Q: What are the starting sequences?

A: The target is a lipocalin-like protein from Arcicella: MKAIAIFFSILLVACTSKEDSLLLSESSLNVSIVGKWAPTYFTQTKNADGTFGEWHRINTFVALPVYEFTSDGQFLTDGKPAANCCFAGNKYSVAVNKISFTETKNCPEALCMACPSSWTISEIKGDTLILEECMARNKFVKTK

The binder is a nanobody, numbered sequentially along its chain: EVQLVESGGGLVQAGGSLRLSCVASGIDLELLSVAWYRQPPGNERDWVATIRGDKTKYADSVKGRFTVSRDNAKNTLYLQMNSLEPEDTATYYCWDNFLQIWGQGTLVTVSS

Backbone model:
Amino acid sequence: MKAIAIFFSILLVACTSKEDSLLLSESSLNVSIVGKWAPTYFTQTKNADGTFGEWHRINTFVALPVYEFTSDGQFLTDGKPAANCCFAGNKYSVAVNKISFTETKNCPEALCMACPSSWTISEIKGDTLILEECMARNKFVKTK
Amino acid sequence: EVQLVESGGGLVQAGGSLRLSCVASGIDLELLSVAWYRQPPGNERDWVATIRGDKTKYADSVKGRFTVSRDNAKNTLYLQMNSLEPEDTATYYCWDNFLQIWGQGTLVTVSS
Repeated sequence: MKAIAIFFSILLVACTSKEDSLLLSESSLNVSIVGKWAPTYFTQTKNADGTFGEWHRINTFVALPVYEFTSDGQFLTDGKPAANCCFAGNKYSVAVNKISFTETKNCPEALCMACPSSWTISEIKGDTLILEECMARNKFVKTK
Repeated sequence: EVQLVESGGGLVQAGGSLRLSCVASGIDLELLSVAWYRQPPGNERDWVATIRGDKTKYADSVKGRFTVSRDNAKNTLYLQMNSLEPEDTATYYCWDNFLQIWGQGTLVTVSS
């Protein structure tokens, strides 16, 4: 009789659960960026004093891409993996109001601007998204 | 409006020279990384040259023959093309990697 083996309990701390919880908490801020976003061709550029100027129309002879943020964390442009020289990455994550990219394209010849690797969500309201991409804000509308 | 407009293309004999211009509106080229691309007839766009600040890079096919430069007072990007070859025949485009925008292009034809 007797002799109960004491089993060592699991020491595992759920750090990944905390990060997932934090991201879910941030994504519950009324509106998610998941979906397809068409460019409006309107941009604001940043002034020397850190404020943004007026909205200006972009006139370009190659269409700006449709952005897509998938629910499983992929970032696509025009339906293809988005990573390009000096631009974004194939995977994204959101924390607070920042979009961070991984799986970036390495282009040593490209002379990229010294921009932050993350974008800032300046506004997400209804079908409108405004992203600060380096020194400019770009306006998008959700596609159906 | 924010836009890029190329000019200066035309017909030139092999061995000749040509200078292309790209005028920017609504953005300040001094602060940007800007590039020349070209599209030969029936082919894909190929990178030619990039300038950011005082740094430049060139495709191997144009090194020593082409020079990219910028005039900040005129907000204009230049491509000086020397020792032109028939293989340089293409539509040349100005591109800004900040807003990812393209100009309409300017056609360069190099005859033998």

Q: Where does it sit?

A: Its CDR1 and CDR2 loops meet the target's E109 to M113, a partly helical stretch. CDR3 reaches the target's C134 to A136, and joins the framework along the target's H56 to V62. All structures and binding outcomes here come from computation, and none is measured.

Q: Does T50S+I101H weaken the interaction?

A: Yes, it is predicted to weaken it greatly. In the starting design, CDR2's T50 rests against the target's L111, and CDR3's I101 against the target's I58 and T60. The candidate has no reliable pose, so the responsible substitution is unclear.

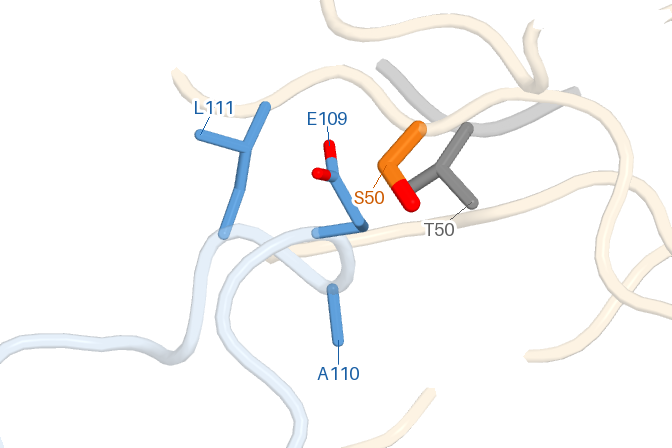
T50S near the target's E109, A110 and L111, with the old side chain gray, the new one orange and target residues blue. In every panel, a dashed line is a polar contact in that particular model; the discussion ignores those that don't recur across predictions.

Q: Would F98Y likely compromise the binder's hold?

A: Unlikely; the predicted hold stays about the same. This CDR3 ring lies against the target's M113, C134, M135 and A136. Tyrosine keeps those contacts and adds hydrogen bonding to the M135 and A136 backbone, without evident benefit.

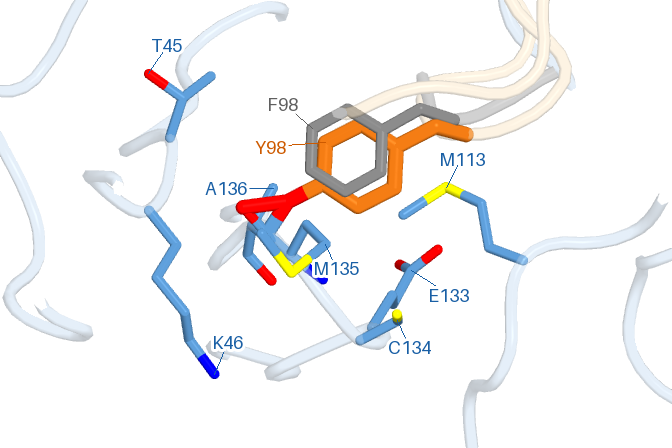
F98Y beside the target's M113, C134, M135 and A136.

Q: Would the L31V+K57H variant bind less well than the current lead?

A: Yes, it is expected to bind less well. CDR1's position 31 loses its faint touch on the target's M113, while CDR2's position 57 trades the target's E109 and L111 for A110. The pose shifts, and the binder's S33, T50 and R52 lose contacts with L111, which may explain the decline.

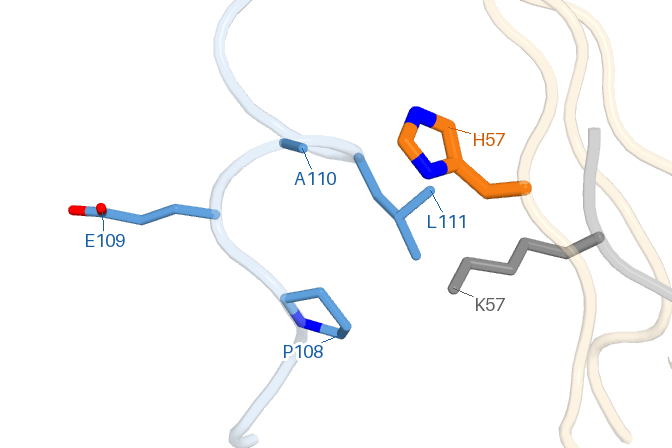
K57H near the target's P108 to L111.

Q: Does T50S+F98I weaken the interaction?

A: No, the modelled interaction is essentially unaffected. Serine still meets the target's L111. Isoleucine keeps the target's M113 and M135 but gives up C134 and A136, while the binder's S33 picks up M113. Tolerance of T50S here points toward I101H in the earlier loss.

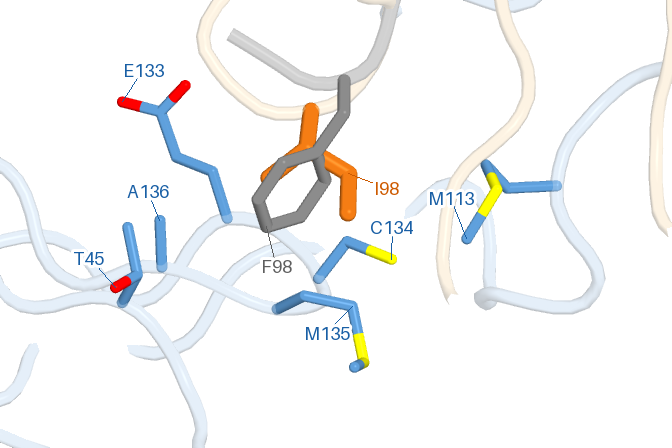
F98I with the target's M113 and E133 to A136.

Q: Would I51F+K55M likely compromise the hold?

A: Yes, the prediction is a weaker hold. Both sit in CDR2, where I51 grazes the target's L111 and K55 leans on it. No dependable pose emerges, so contacts cannot explain the result.

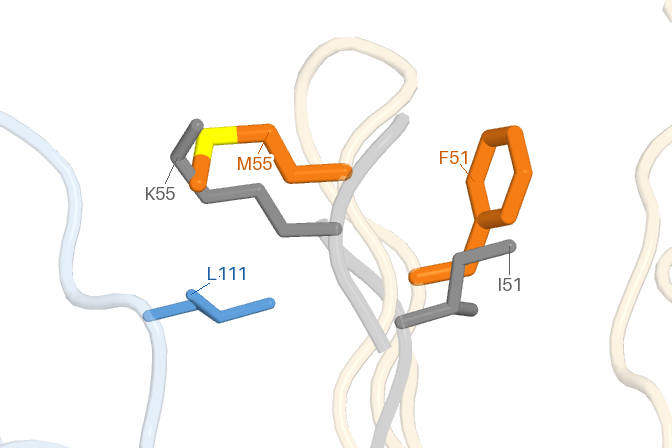
I51F and K55M near the target's L111.

Q: Would the S33D+R52Y variant bind less well?

A: Yes, less well in the prediction. The binder's S33 hydrogen bonds to the target backbone at A110 and L111, and its R52 at L111 and C112. Aspartate only brushes L111, and tyrosine meets the target's A114 instead. The lost bonds probably matter, as may the binder's D60 approaching the target's like-charged E109.

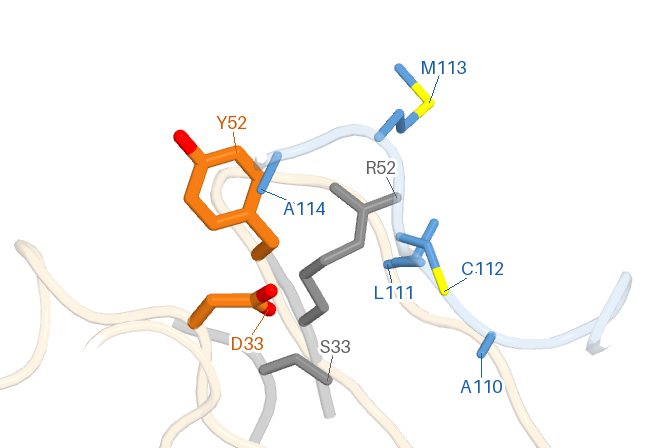
S33D and R52Y along the target's A110 to A114.

Q: Does S33T weaken the interaction?

A: No, the computed interaction barely changes. Threonine retains a hydroxyl, bonds to the target's L111 backbone and packs against that residue. This may offset losing its bond to the target's A110 and the bond from the binder's R52 to L111.

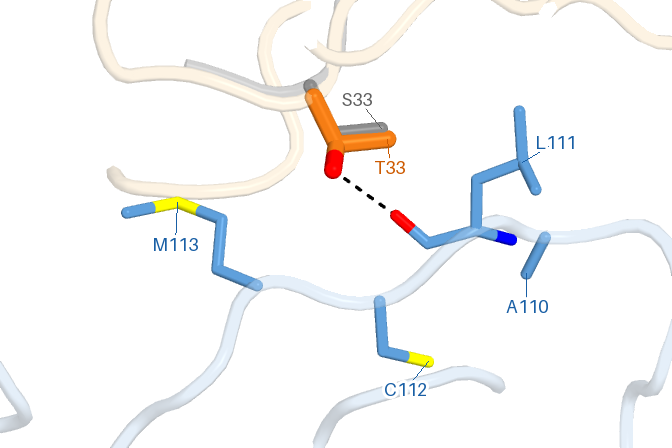
S33T beside the target's A110 to M113.

Q: Would L32N+S33G likely compromise the hold?

A: Yes, the modelled hold loosens. These CDR1 positions lose their packing on the target's M113 and their bonds to its A110 and L111, and the binder's W102 loses its backbone bond with the target's F61. The missing hydroxyl is a plausible cause, though the substitutions are not separated.

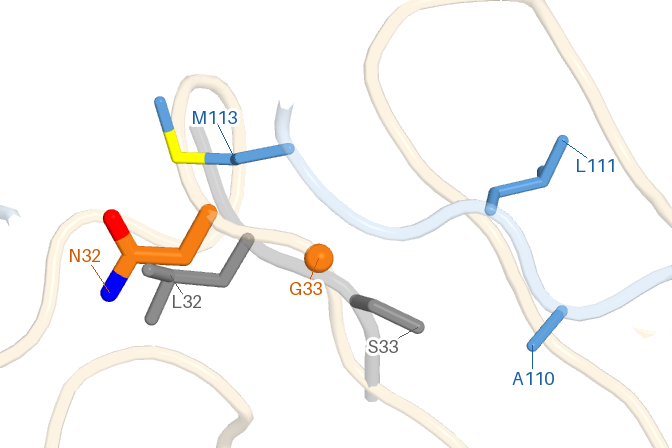
L32N and S33G near the target's A110, L111 and M113.

Q: Would the T50Y+I101S variant bind less well?

A: Yes, predicted binding falls, and the pose is uncertain. A bulky ring might crowd the target's L111, or a small polar serine might leave the target's I58 without its nonpolar partner.

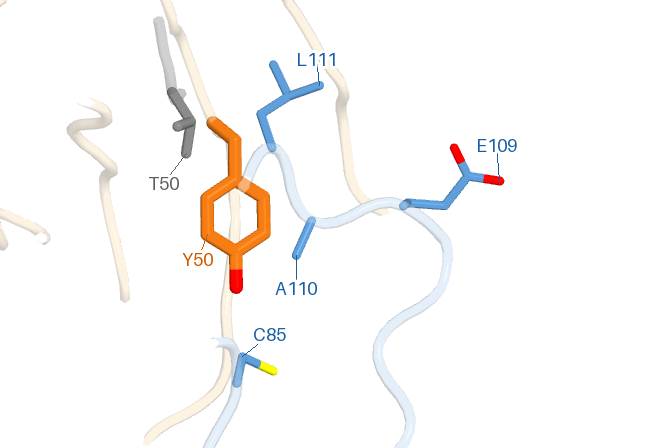
T50Y with the target's C85 and E109 to L111.

Q: Does K57R+F98Y weaken the interaction?

A: No, it is predicted to be essentially unaffected. Arginine stays on the target's L111 and exchanges packing on E109 for a hydrogen bond to the target's P108 backbone. Tyrosine behaves as it does alone. Extra hydrogen bonds again bring no clear gain.

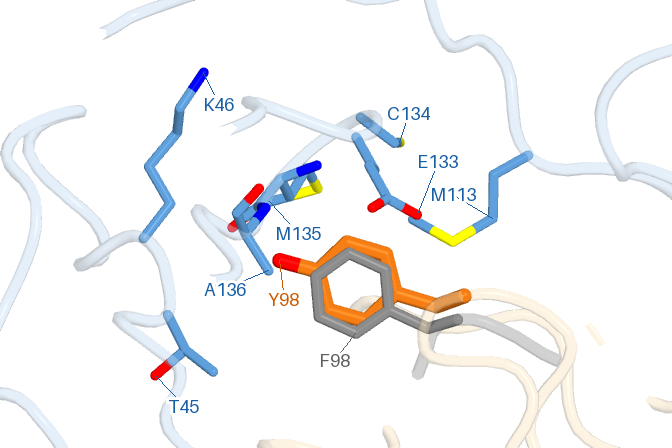
F98Y against the target's M113 and C134 to A136.

Q: Would L31D likely compromise the hold?

A: Unlikely; the expected hold is about the same. Leucine and aspartate both merely skim the target's M113, so this position probably contributes little in the current lead.

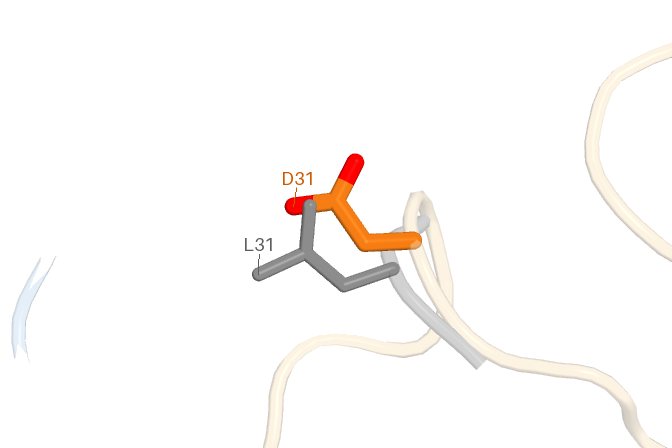
L31D, with no target residue close enough to be drawn.

Q: Would the L31W+R52E variant bind less well?

A: Yes, far less well by prediction, with no trustworthy pose. Glutamate cannot donate the hydrogen bonds that the binder's R52 offers the target's L111 and C112 backbone. That is a plausible cause, although tryptophan's bulk at position 31 could also interfere.

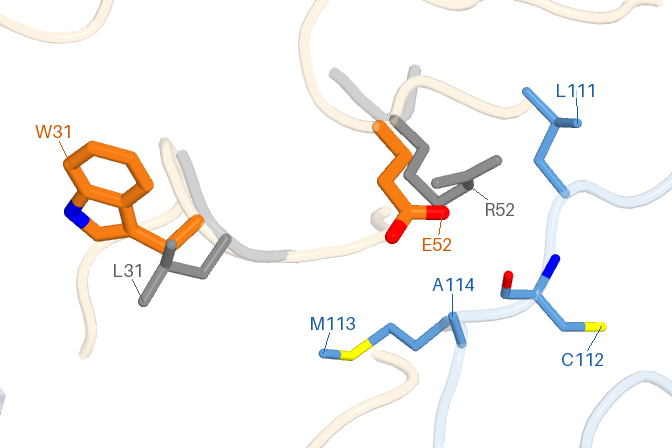
L31W and R52E near the target's L111 to A114.

Q: Does T50V+I101Q weaken the interaction?

A: Yes, the computed interaction weakens sharply, and no pose is convincing. Valine resembles threonine in shape but lacks its hydroxyl. Every polar replacement of the binder's I101 accompanies a decline, suggesting that the target's I58 prefers a hydrophobic neighbor, but position 50 changes each time too.

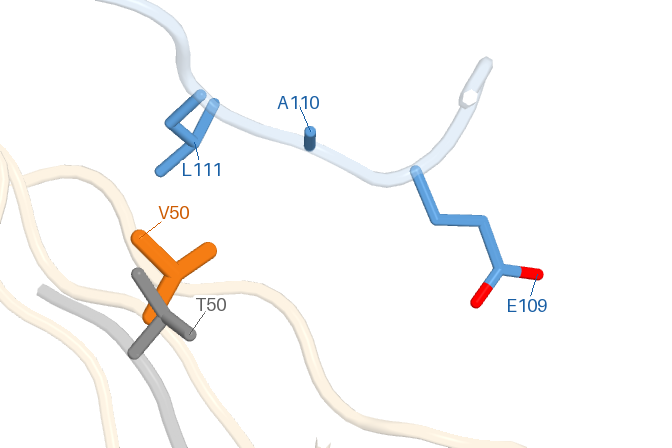
T50V beside the target's E109, A110 and L111.

Q: Would F98Y+Q100L likely compromise the hold?

A: Unlikely; the predicted hold tightens greatly. CDR3's Q100 only grazes the target's L64 and F87, whereas leucine packs against P65 and F87, a nonpolar surface suited to it. Tyrosine now reaches the target's C86 and bonds to its M113 backbone, and the binder's L31 gains the target's N47 and A48. Since F98Y alone is neutral, leucine probably drives the gain, perhaps with tyrosine's help. This candidate becomes the current lead.

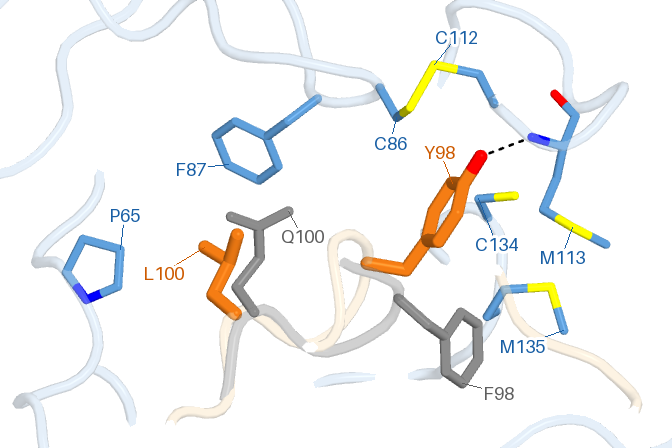
F98Y and Q100L among the target's P65, C86, F87, M113 and M135.

Q: Would the D28I+T56I variant bind less well than the current lead?

A: Yes, it is expected to bind less well. CDR1's position 28 goes from no stable contact to skimming the target's K46, N47 and A48, while CDR2's position 56 still just brushes the target's L111. The binder's K57 loses the target's P108, but these small differences leave the cause unclear.

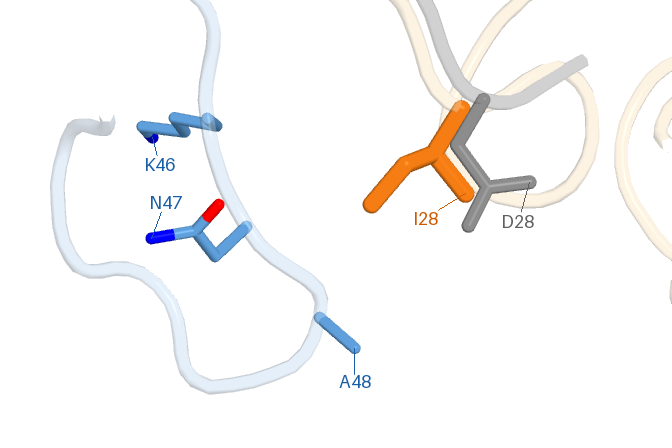
D28I near the target's K46, N47 and A48.

Q: Does T56I+N97Y weaken the interaction?

A: No, the modelled interaction tightens. CDR3's N97 scarcely reaches the target's C85, C86 and A110, while the larger tyrosine settles against them. The binder's L99 also gains the target's T45. Position 56 remains marginal, so the ring filling space is the likelier explanation, though it is not tried alone. Both substitutions carry forward into the current lead.

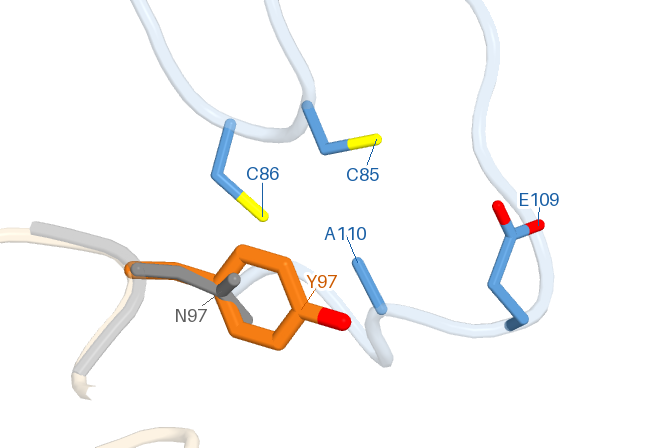
N97Y with the target's C85, C86, E109 and A110.

Q: Would L32T likely compromise the hold?

A: Unlikely; the hold is predicted to tighten. In the current lead, the binder's L32 presses on the target's M135, whereas threonine only grazes M113 and M135. The backbone bond between the binder's W102 and the target's F61 also disappears. The contacts do not explain this gain, but L32T joins the current lead.

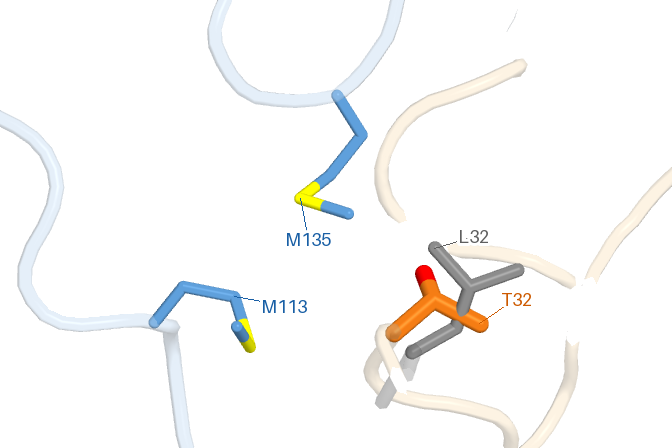
L32T near the target's M113 and M135.

Q: Would the Y98T variant bind less well?

A: Yes, less well in the prediction. Threonine keeps only the target's M135, losing C86, C134 and M113, including the backbone bond. The binder's L99, L100 and W102 lose contacts too. Given isoleucine's earlier tolerance, the problem is probably too little nonpolar bulk.

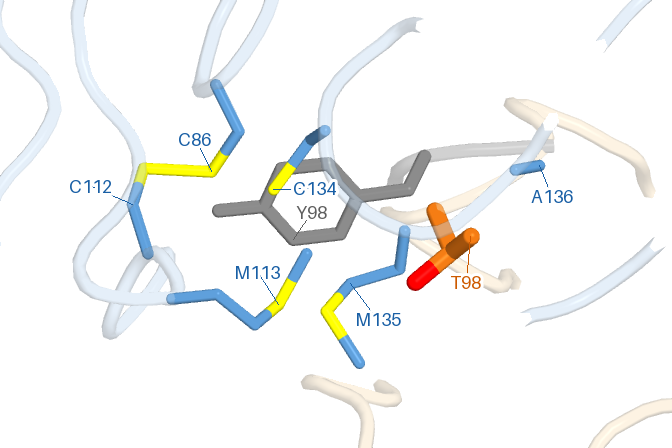
Y98T with the target's C86, M113, C134 and M135.

Q: Which design comes out best overall?

A: The one carrying L32T+T56I+N97Y+F98Y+Q100L, with a confidently modelled interface and far better predicted binding than the start. Its sequence is: EVQLVESGGGLVQAGGSLRLSCVASGIDLELTSVAWYRQPPGNERDWVATIRGDKIKYADSVKGRFTVSRDNAKNTLYLQMNSLEPEDTATYYCWDYYLLIWGQGTLVTVSS

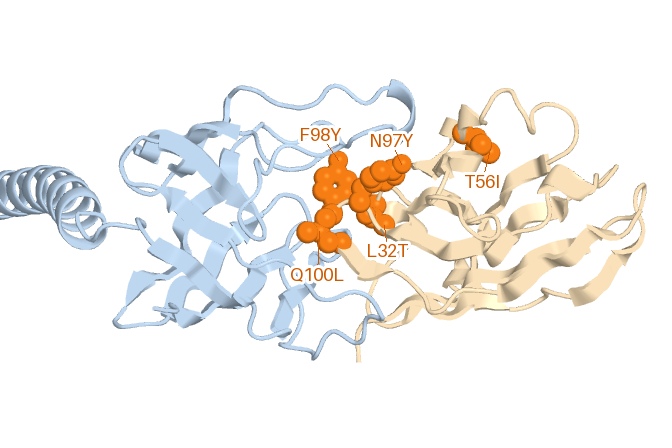
The final complex, with the target pale blue, the binder pale orange and side chains differing from the start as orange spheres.

Q: What does this target want from a binder?

A: The predictions favor a CDR3 that covers nonpolar surface: tyrosine at 97 against the target's C85, C86 and A110, a large side chain at 98 against its M113 and M135, leucine at 100 against its P65 and F87, and probably isoleucine at 101 against its I58.

Around the target's L111, they favor a small hydroxyl-bearing residue at binder position 33 and arginine at 52 to bond with the backbone, a small residue at 50, and lysine or arginine at 57. Threonine is preferred to leucine at 32 for unclear reasons. The binder's E1 to Q3, W102 and Q104 complete the interface along the target's R57 to V62.

The predictions discourage shrinking binder position 98 to threonine. Less certainly, because these substitutions come in pairs, they also discourage acidic residues at 33 or 52, glycine at 33 and polar residues at 101.